A binding site that mixes aromatic rings with charged side chains poses a double problem: a partner has to cover the greasy surface without stranding polar groups away from water. The target here, a cyclophilin-like fold protein from Yaniella sp., offered such a site, with phenylalanine, tyrosine and tryptophan lying beside glutamate, aspartate and arginine. All structures and binding effects described here were computed rather than measured, and may be mistaken.

The target sequence: MTVSIVHFTTDTTRVEVTMSENNAATQDFLSKLPMTVTFEDFHGKEKIAFPDERIDATGAPGMAAEIGDFFCYAPWGNFGFFYEPLAFSDDNIRMGRTDNIEGVQALDGQRVRISRAD

The starting design, a 65-residue minibinder: MKYTKSDYEKAFEAIQNGEKLTIEELEKFTDIGEVLAADAEGDDFRAYSLLEILSRRKLKELLAQ

Here is the predicted structure of the unmutated complex.
């Protein structure tokens, strides 16, 4: 099995994210699980978090973002979900995606446990 | 102009190097990010906005100690 499923879990919701990308940021993110982070809104366009330990995205390719992409922002080593498409940027590294946008929106302001599914 | 890109770069480096930041420094970094983002677009807007957001979060955490 070459693709990991990751759960973003609060008391009231669980979002499944398919970690579809095989790049340095994805590998580093997975190596740091489990973790607990707080998500917050970025201008109504993204849901973002800052982990205790920054993600090392060195060498990972950029992307043109799509709605539902789970990304690392390479300069800050933080991560999040996009609610809107964005033009290509070397700084936005796709790690995976989810179709559960409503669940992502529910993460706002919540302490979220991030862990691999079995 | 109140702040320049160099001010952002210094703030970014201070955070990335794990410097122990005071309340006053975090207030300034928050202001740098906020002011620069107001006139920025694209990648610059995201970078400056993230400085503001992260600095404000660190400030809240420090004040809660």
């Amino acid at each position: 099995m070459t693709v990991s499923i990751v759960h973003f879990t609060t008391d009231t919701t669980r979002v499944e994210v398919t970690m579809s990308e095989n790049n340095a940021a994805t590998q580093d993110f997975l190596s740091k699980l489990p973790m607990t982070v707080t998500f917050e809104d970025f201008h109504g366009k993204e849901k973002i978090a800052f982990p205790d330990e920054r993600i090392d995205a060195t060498g990972a390719p950029g992307m043109a973002a799509e709605i539902g992409d789970f990304f690392c922002y390479a300069p800050w080593g933080n991560f999040g979900f996009f609610y809107e498409p964005l033009a290509f940027s070397d700084d936005n590294i796709r790690m995976g995606r989810t179709d559960n946008i409503e669940g992502v929106q529910a993460l706002d302001g919540q302490r979220v446990r991030i862990s691999r599914a079995d | 102009m109140k702040y320049t890109k160099s001010d952002y770069e210094k703030a970014f480096e201070a955070i990335q190097n794990g410097e122990k930041l005071t309340i006053e420094e975090l207030e300034k970094f928050t202001d740098i990010g906020e002011v620069l983002a107001a006139d920025a677009e694209g990648d610059d807007f995201r970078a400056y906005s993230l400085l503001e957001i992260l600095s404000r979060r660190k400030l809240k955490e420090l004040l809660a100690q």

The binder met the target with its first and third helices. Each candidate carried one edit to the binder and was compared with the incumbent, the best design up to that point.

The first candidate changed glutamine 16 to lysine, and the predicted effect was neutral. Gln16, in the first helix, had packed against target Arg54 and hydrogen bonded to it and to the backbone of target Pro75. Lysine kept only a backbone hydrogen bond to Arg54, so the amide's contacts seemed dispensable.

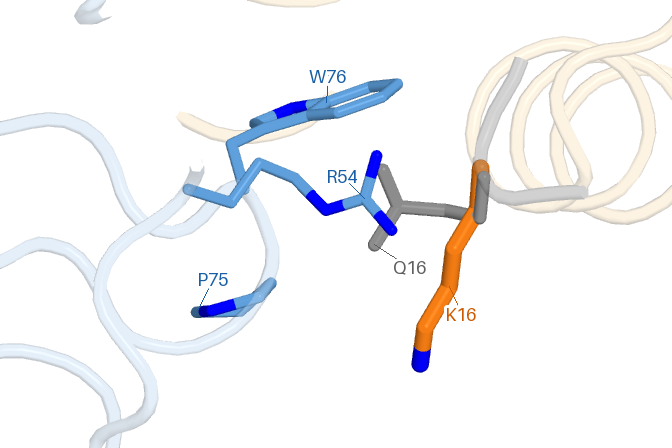
Glutamine 16 to lysine near target Arg54, Pro75 and Trp76, with the old side chain gray, the new one orange and the target blue. Throughout, dashed lines are the polar contacts of just the one model drawn; some don't hold up in repeat predictions, and the text doesn't count them.

Arginine 46 to histidine, in the third helix, scored level with the incumbent. Arginine had formed a salt bridge with target Glu46, rested on Tyr73 and hydrogen bonded to Asn92. Histidine hydrogen bonded to the glutamate and lay against target Phe42 and Tyr73, apparently a fair exchange.

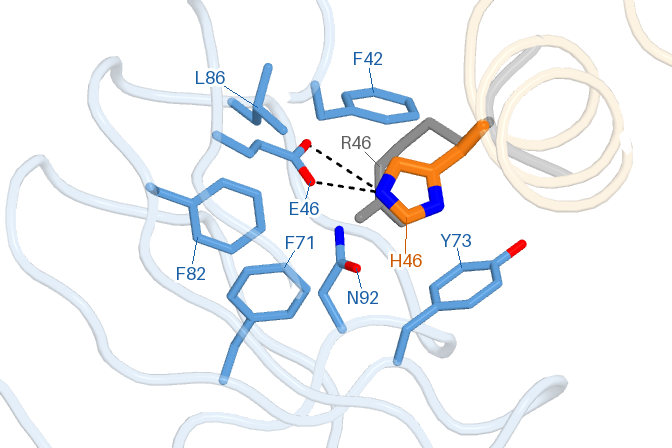
Arginine 46 to histidine among target Phe42, Glu46, Tyr73 and Asn92.

Changing arginine 46 to serine brought a predicted loss. The complex could not be modelled with confidence, but serine was probably too short to reach target Glu46 or cover Tyr73.

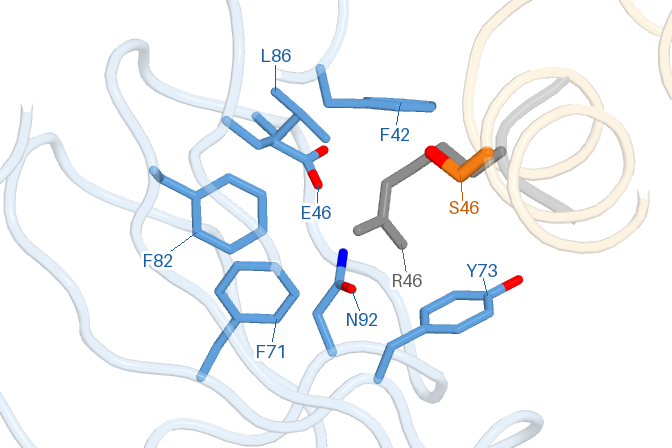
Arginine 46 to serine, with target Phe42, Glu46 and Tyr73.

For alanine 47 to leucine, the predicted effect was positive. This third-helix alanine had only grazed target Tyr73 and Trp76, whereas leucine packed against Pro75 and made a backbone hydrogen bond to Trp76. Filling underused space plausibly outweighed the loss of a hydrogen bond between binder Asp43 and target Ser89. This candidate became the incumbent.

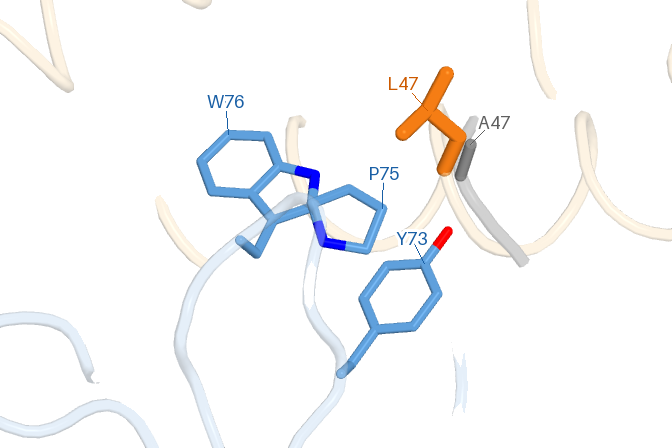
Alanine 47 to leucine beside target Tyr73, Pro75 and Trp76.

Leucine 47 to aspartate produced a large predicted gain. The leucine's contacts gave way to a hydrogen bond with target Tyr73, whose hydroxyl is a natural partner for a carboxylate. Elsewhere, binder Ser49 gained a hydrogen bond to target His43, and binder Ile15 eased off Trp76. Engaging Tyr73 may have seated the helix better, and Asp47 was carried forward.

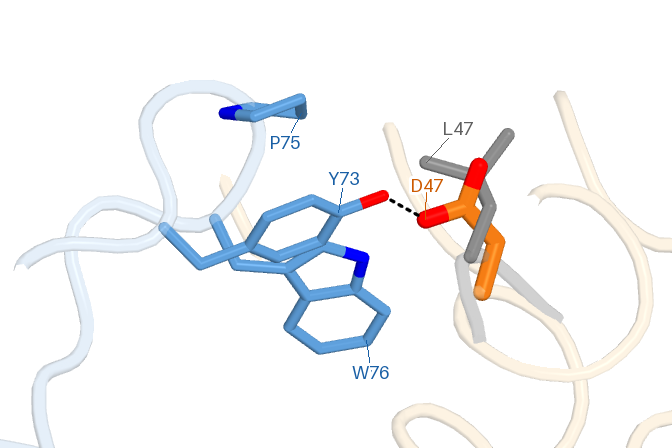
Leucine 47 to aspartate, with target Tyr73, Pro75 and Trp76.

Isoleucine 53 to asparagine scored far below the incumbent. Both side chains touched target Phe42 from the third helix, so the contacts alone did not explain it. Perhaps the short amide sat against the ring without reaching a polar partner.

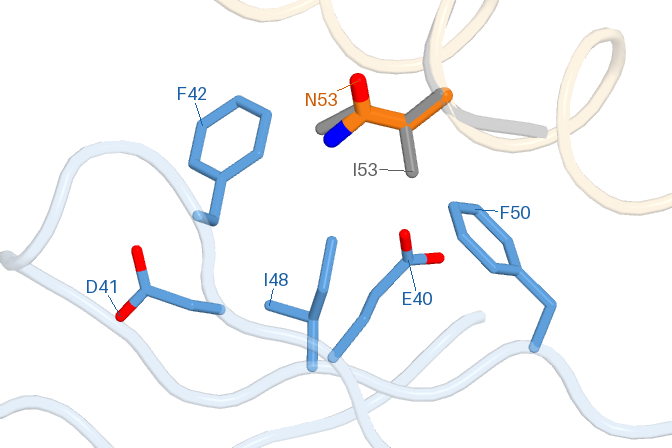
Isoleucine 53 to asparagine near target Phe42, Ile48 and Phe50.

With leucine 54 to tyrosine came a predicted gain. Old and new side chains both lay against target Phe50 and Trp76, but a broad ring may have fitted that aromatic pair better. Its third-helix neighbours also added packing, Ser49 against target His43 and Ile53 against target Glu40 and Ile48. Tyr54 joined Asp47 in the incumbent.

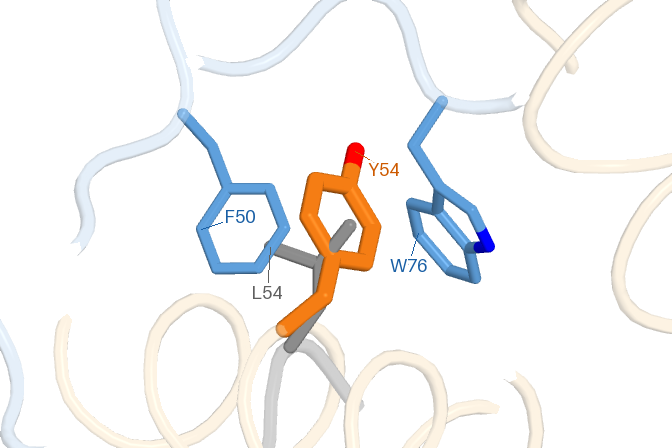
Leucine 54 to tyrosine against target Phe50 and Trp76.

The predicted effect of phenylalanine 12 to leucine was negative. Leucine still reached target Trp76 from the first helix, but binder Gln16 lost its side-chain hydrogen bond to Arg54, and binder Ser49 and Ile53 lost some packing. The larger ring may have helped hold both helices in place.

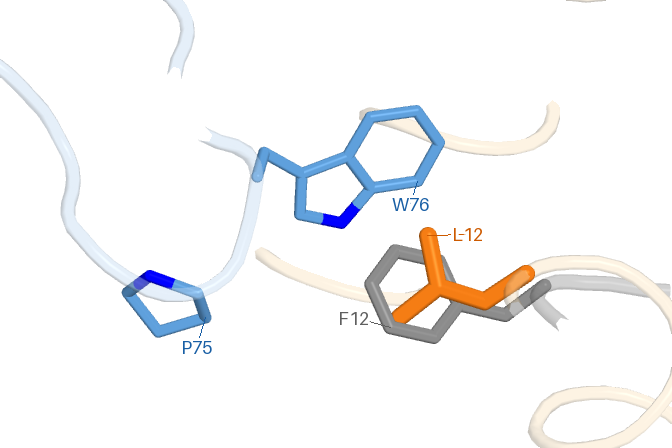
Phenylalanine 12 to leucine beside target Pro75 and Trp76.

Leucine 51 to glutamine gave a large predicted loss. The leucine, in the third helix, had rested on target Trp76, and no reliable arrangement emerged for the variant. An amide was presumably a poor cover for the greasy indole ring.

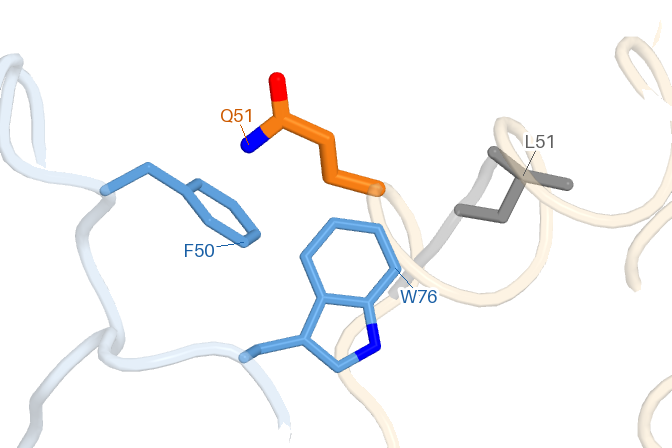
Leucine 51 to glutamine, overlaid on the earlier design's pose, with target Phe50 and Trp76.

Arginine 46 to phenylalanine scored below the incumbent. The ring kept the packing against target Phe42 and Tyr73 and added Leu86, but gave up the salt bridge to Glu46 and the hydrogen bond to Asn92. Extra nonpolar contact apparently could not compensate for leaving the glutamate unpartnered.

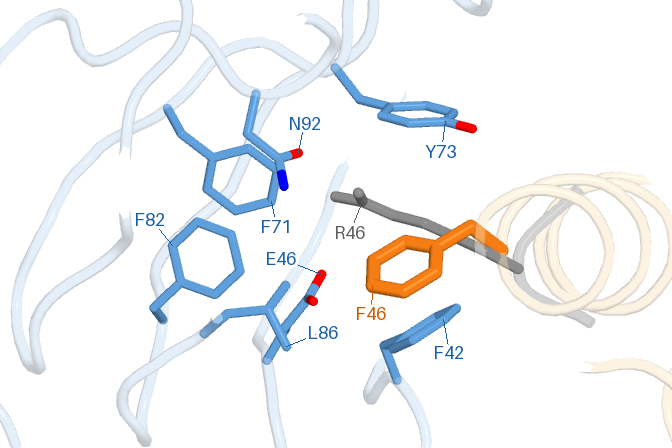
Arginine 46 to phenylalanine among target Phe42, Glu46, Tyr73 and Leu86.

For isoleucine 15 to glutamate, the predicted effect was strongly negative. Either residue only brushed target Arg54 and Trp76, so direct contacts offered little explanation. Binder Ile53 lost its packing against target Glu40 and Ile48, hinting that a charge in this part of the first helix disturbed how the binder sat.

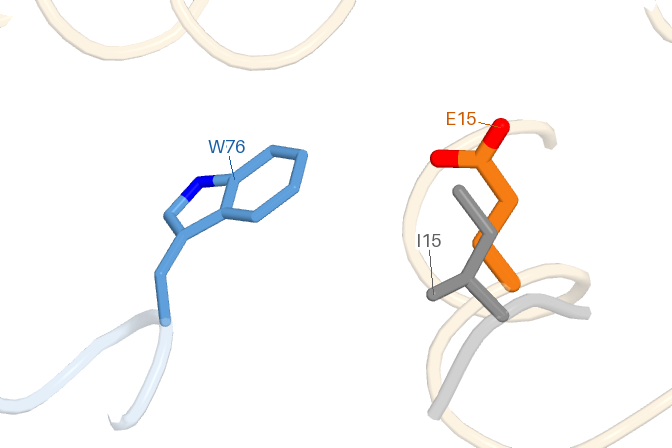
Isoleucine 15 to glutamate near target Trp76.

Arginine 46 to lysine left the prediction essentially unchanged. Lysine preserved the packing against target Phe42 and Tyr73 and the salt bridge to Glu46, dropping only the bond to Asn92. The glutamate therefore looked like the more important polar partner.

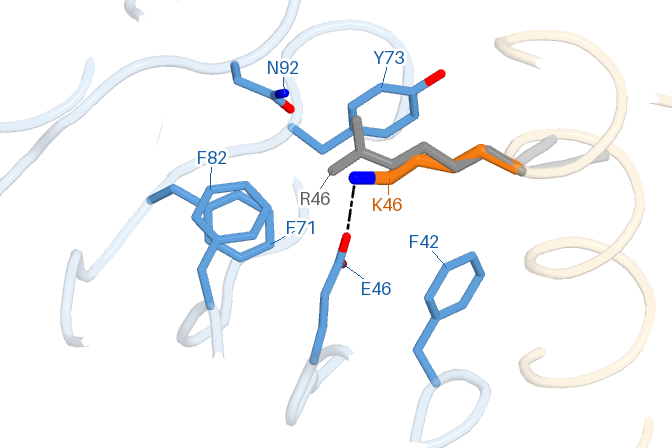
Arginine 46 to lysine, with target Phe42, Glu46, Tyr73 and Asn92.

Glutamine 16 to lysine, now on the incumbent with Asp47 and Tyr54, again scored about even. Lysine retained the packing and backbone hydrogen bond with target Arg54, and the lost side-chain bond made little apparent difference.

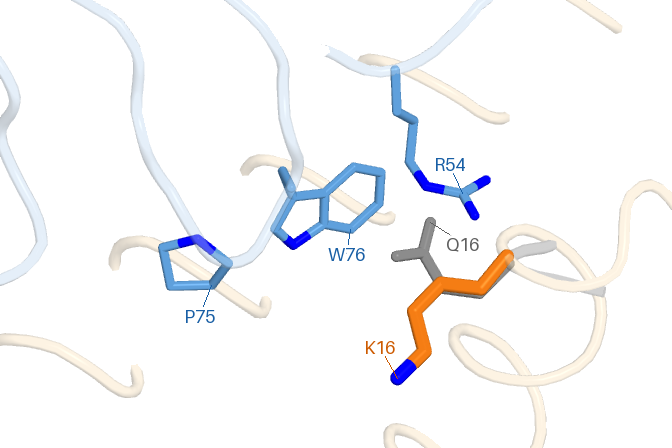
Glutamine 16 to lysine beside target Arg54, Pro75 and Trp76.

Leucine 51 to methionine brought neither a predicted gain nor a loss. Methionine lay on target Trp76 as leucine had, suggesting that greasy character mattered more than exact shape.

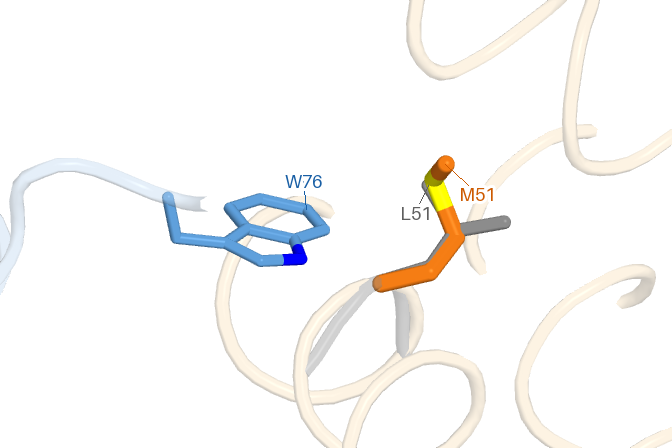
Leucine 51 to methionine against target Trp76.

Isoleucine 53 to glutamine scored on a par with the incumbent. Glutamine kept the packing against target Ile48, gave up Glu40, Phe42 and Phe50, and hydrogen bonded to the backbone of Asp41. Binder Lys60 also gained a salt bridge to Glu40. One carbon longer than asparagine, glutamine could reach a polar partner, which may explain why it was tolerated.

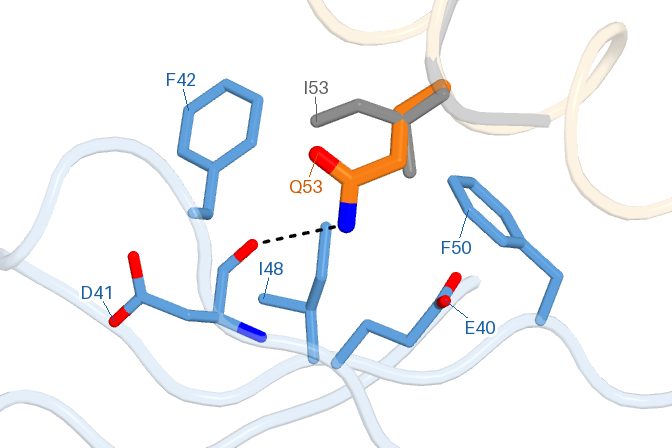
Isoleucine 53 to glutamine among target Glu40, Asp41, Phe42 and Ile48.

The predicted effect of arginine 57 to phenylalanine was negligible. This third-helix position still packed against target Thr38 and Glu40, although its salt bridge to Glu40 went, as did the bond from binder Arg46 to Asn92. Salt bridges at an interface's edge often contribute little, because water competes for both charges.

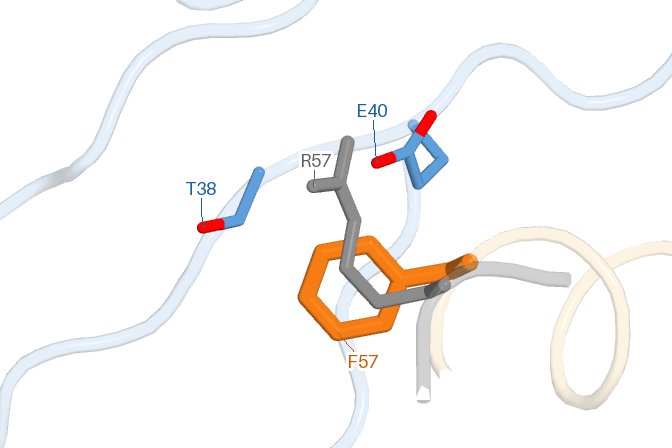
Arginine 57 to phenylalanine beside target Thr38 and Glu40.

Glutamine 16 to phenylalanine scored much like the incumbent. The ring traded the hydrogen bonds with target Arg54 for packing against both Arg54 and Trp76, further evidence of a permissive position.

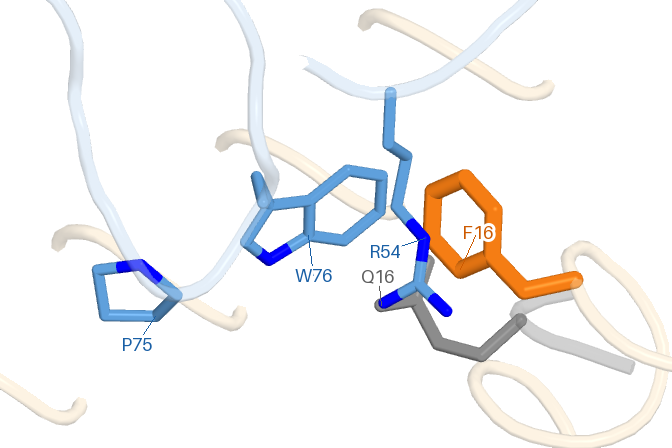
Glutamine 16 to phenylalanine, with target Arg54, Pro75 and Trp76.

Leucine 51 to asparagine led to a large predicted loss. As with glutamine here, the binder could not be placed with confidence. Since methionine had been tolerated, the likely trouble was a polar group where target Trp76 favored nonpolar cover.

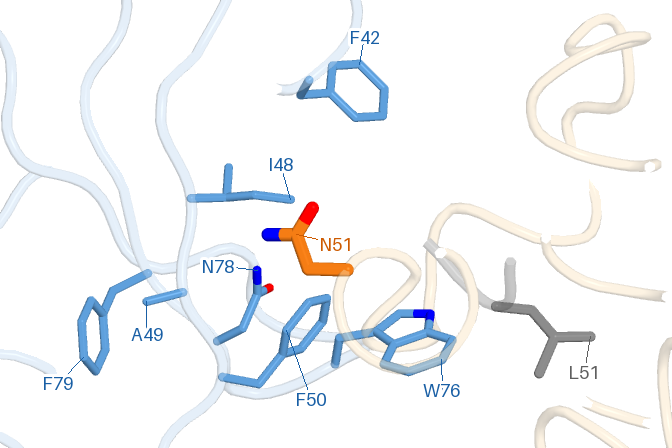
Leucine 51 to asparagine, overlaid on the earlier design's pose, near target Phe50, Trp76 and Asn78.

Aspartate 47 to isoleucine made no clear predicted difference. Isoleucine packed against target Tyr73 instead of hydrogen bonding to it, and binder Arg46 lost its bond to Asn92. The charge was thus not essential. What aspartate and isoleucine shared, and alanine and leucine lacked, was a close contact with Tyr73.

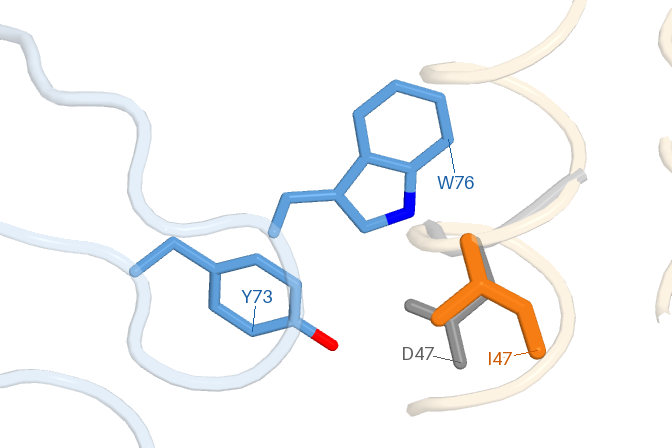
Aspartate 47 to isoleucine beside target Tyr73 and Trp76.

The best design overall carried Asp47, reached by way of leucine, and Tyr54. It scored far above the starting design, with a confidently modelled interface.

Its sequence: MKYTKSDYEKAFEAIQNGEKLTIEELEKFTDIGEVLAADAEGDDFRDYSLLEIYSRRKLKELLAQ

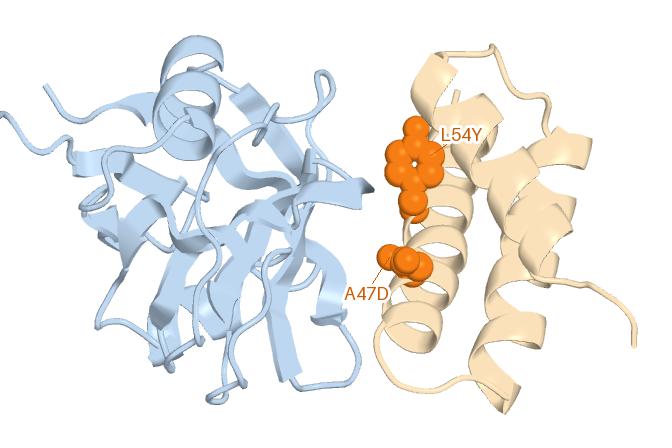
The final complex, with the target pale blue, the binder pale orange and the side chains that differ from the start as orange spheres.

The predictions favor a binder that covers this target's aromatic patch, above all Trp76. That means leucine or methionine at binder position 51, tyrosine over leucine at 54 and phenylalanine over leucine at 12. Binder Leu50 lay against target Phe42, Phe50, Tyr73 and Trp76, but was never varied. Position 47 does best engaging Tyr73, by hydrogen bond or by packing. Position 46 calls for a side chain that both lies on the nearby rings and pairs with target Glu46, as arginine, lysine and histidine did. Position 53 accepts isoleucine for packing or glutamine for polar reach, while 16 and 57 appear forgiving.

The predictions disfavor amides at binder position 51, asparagine at 53, and serine or phenylalanine at 46. They also warn against glutamate at 15, a position that mattered even though it scarcely touched the target.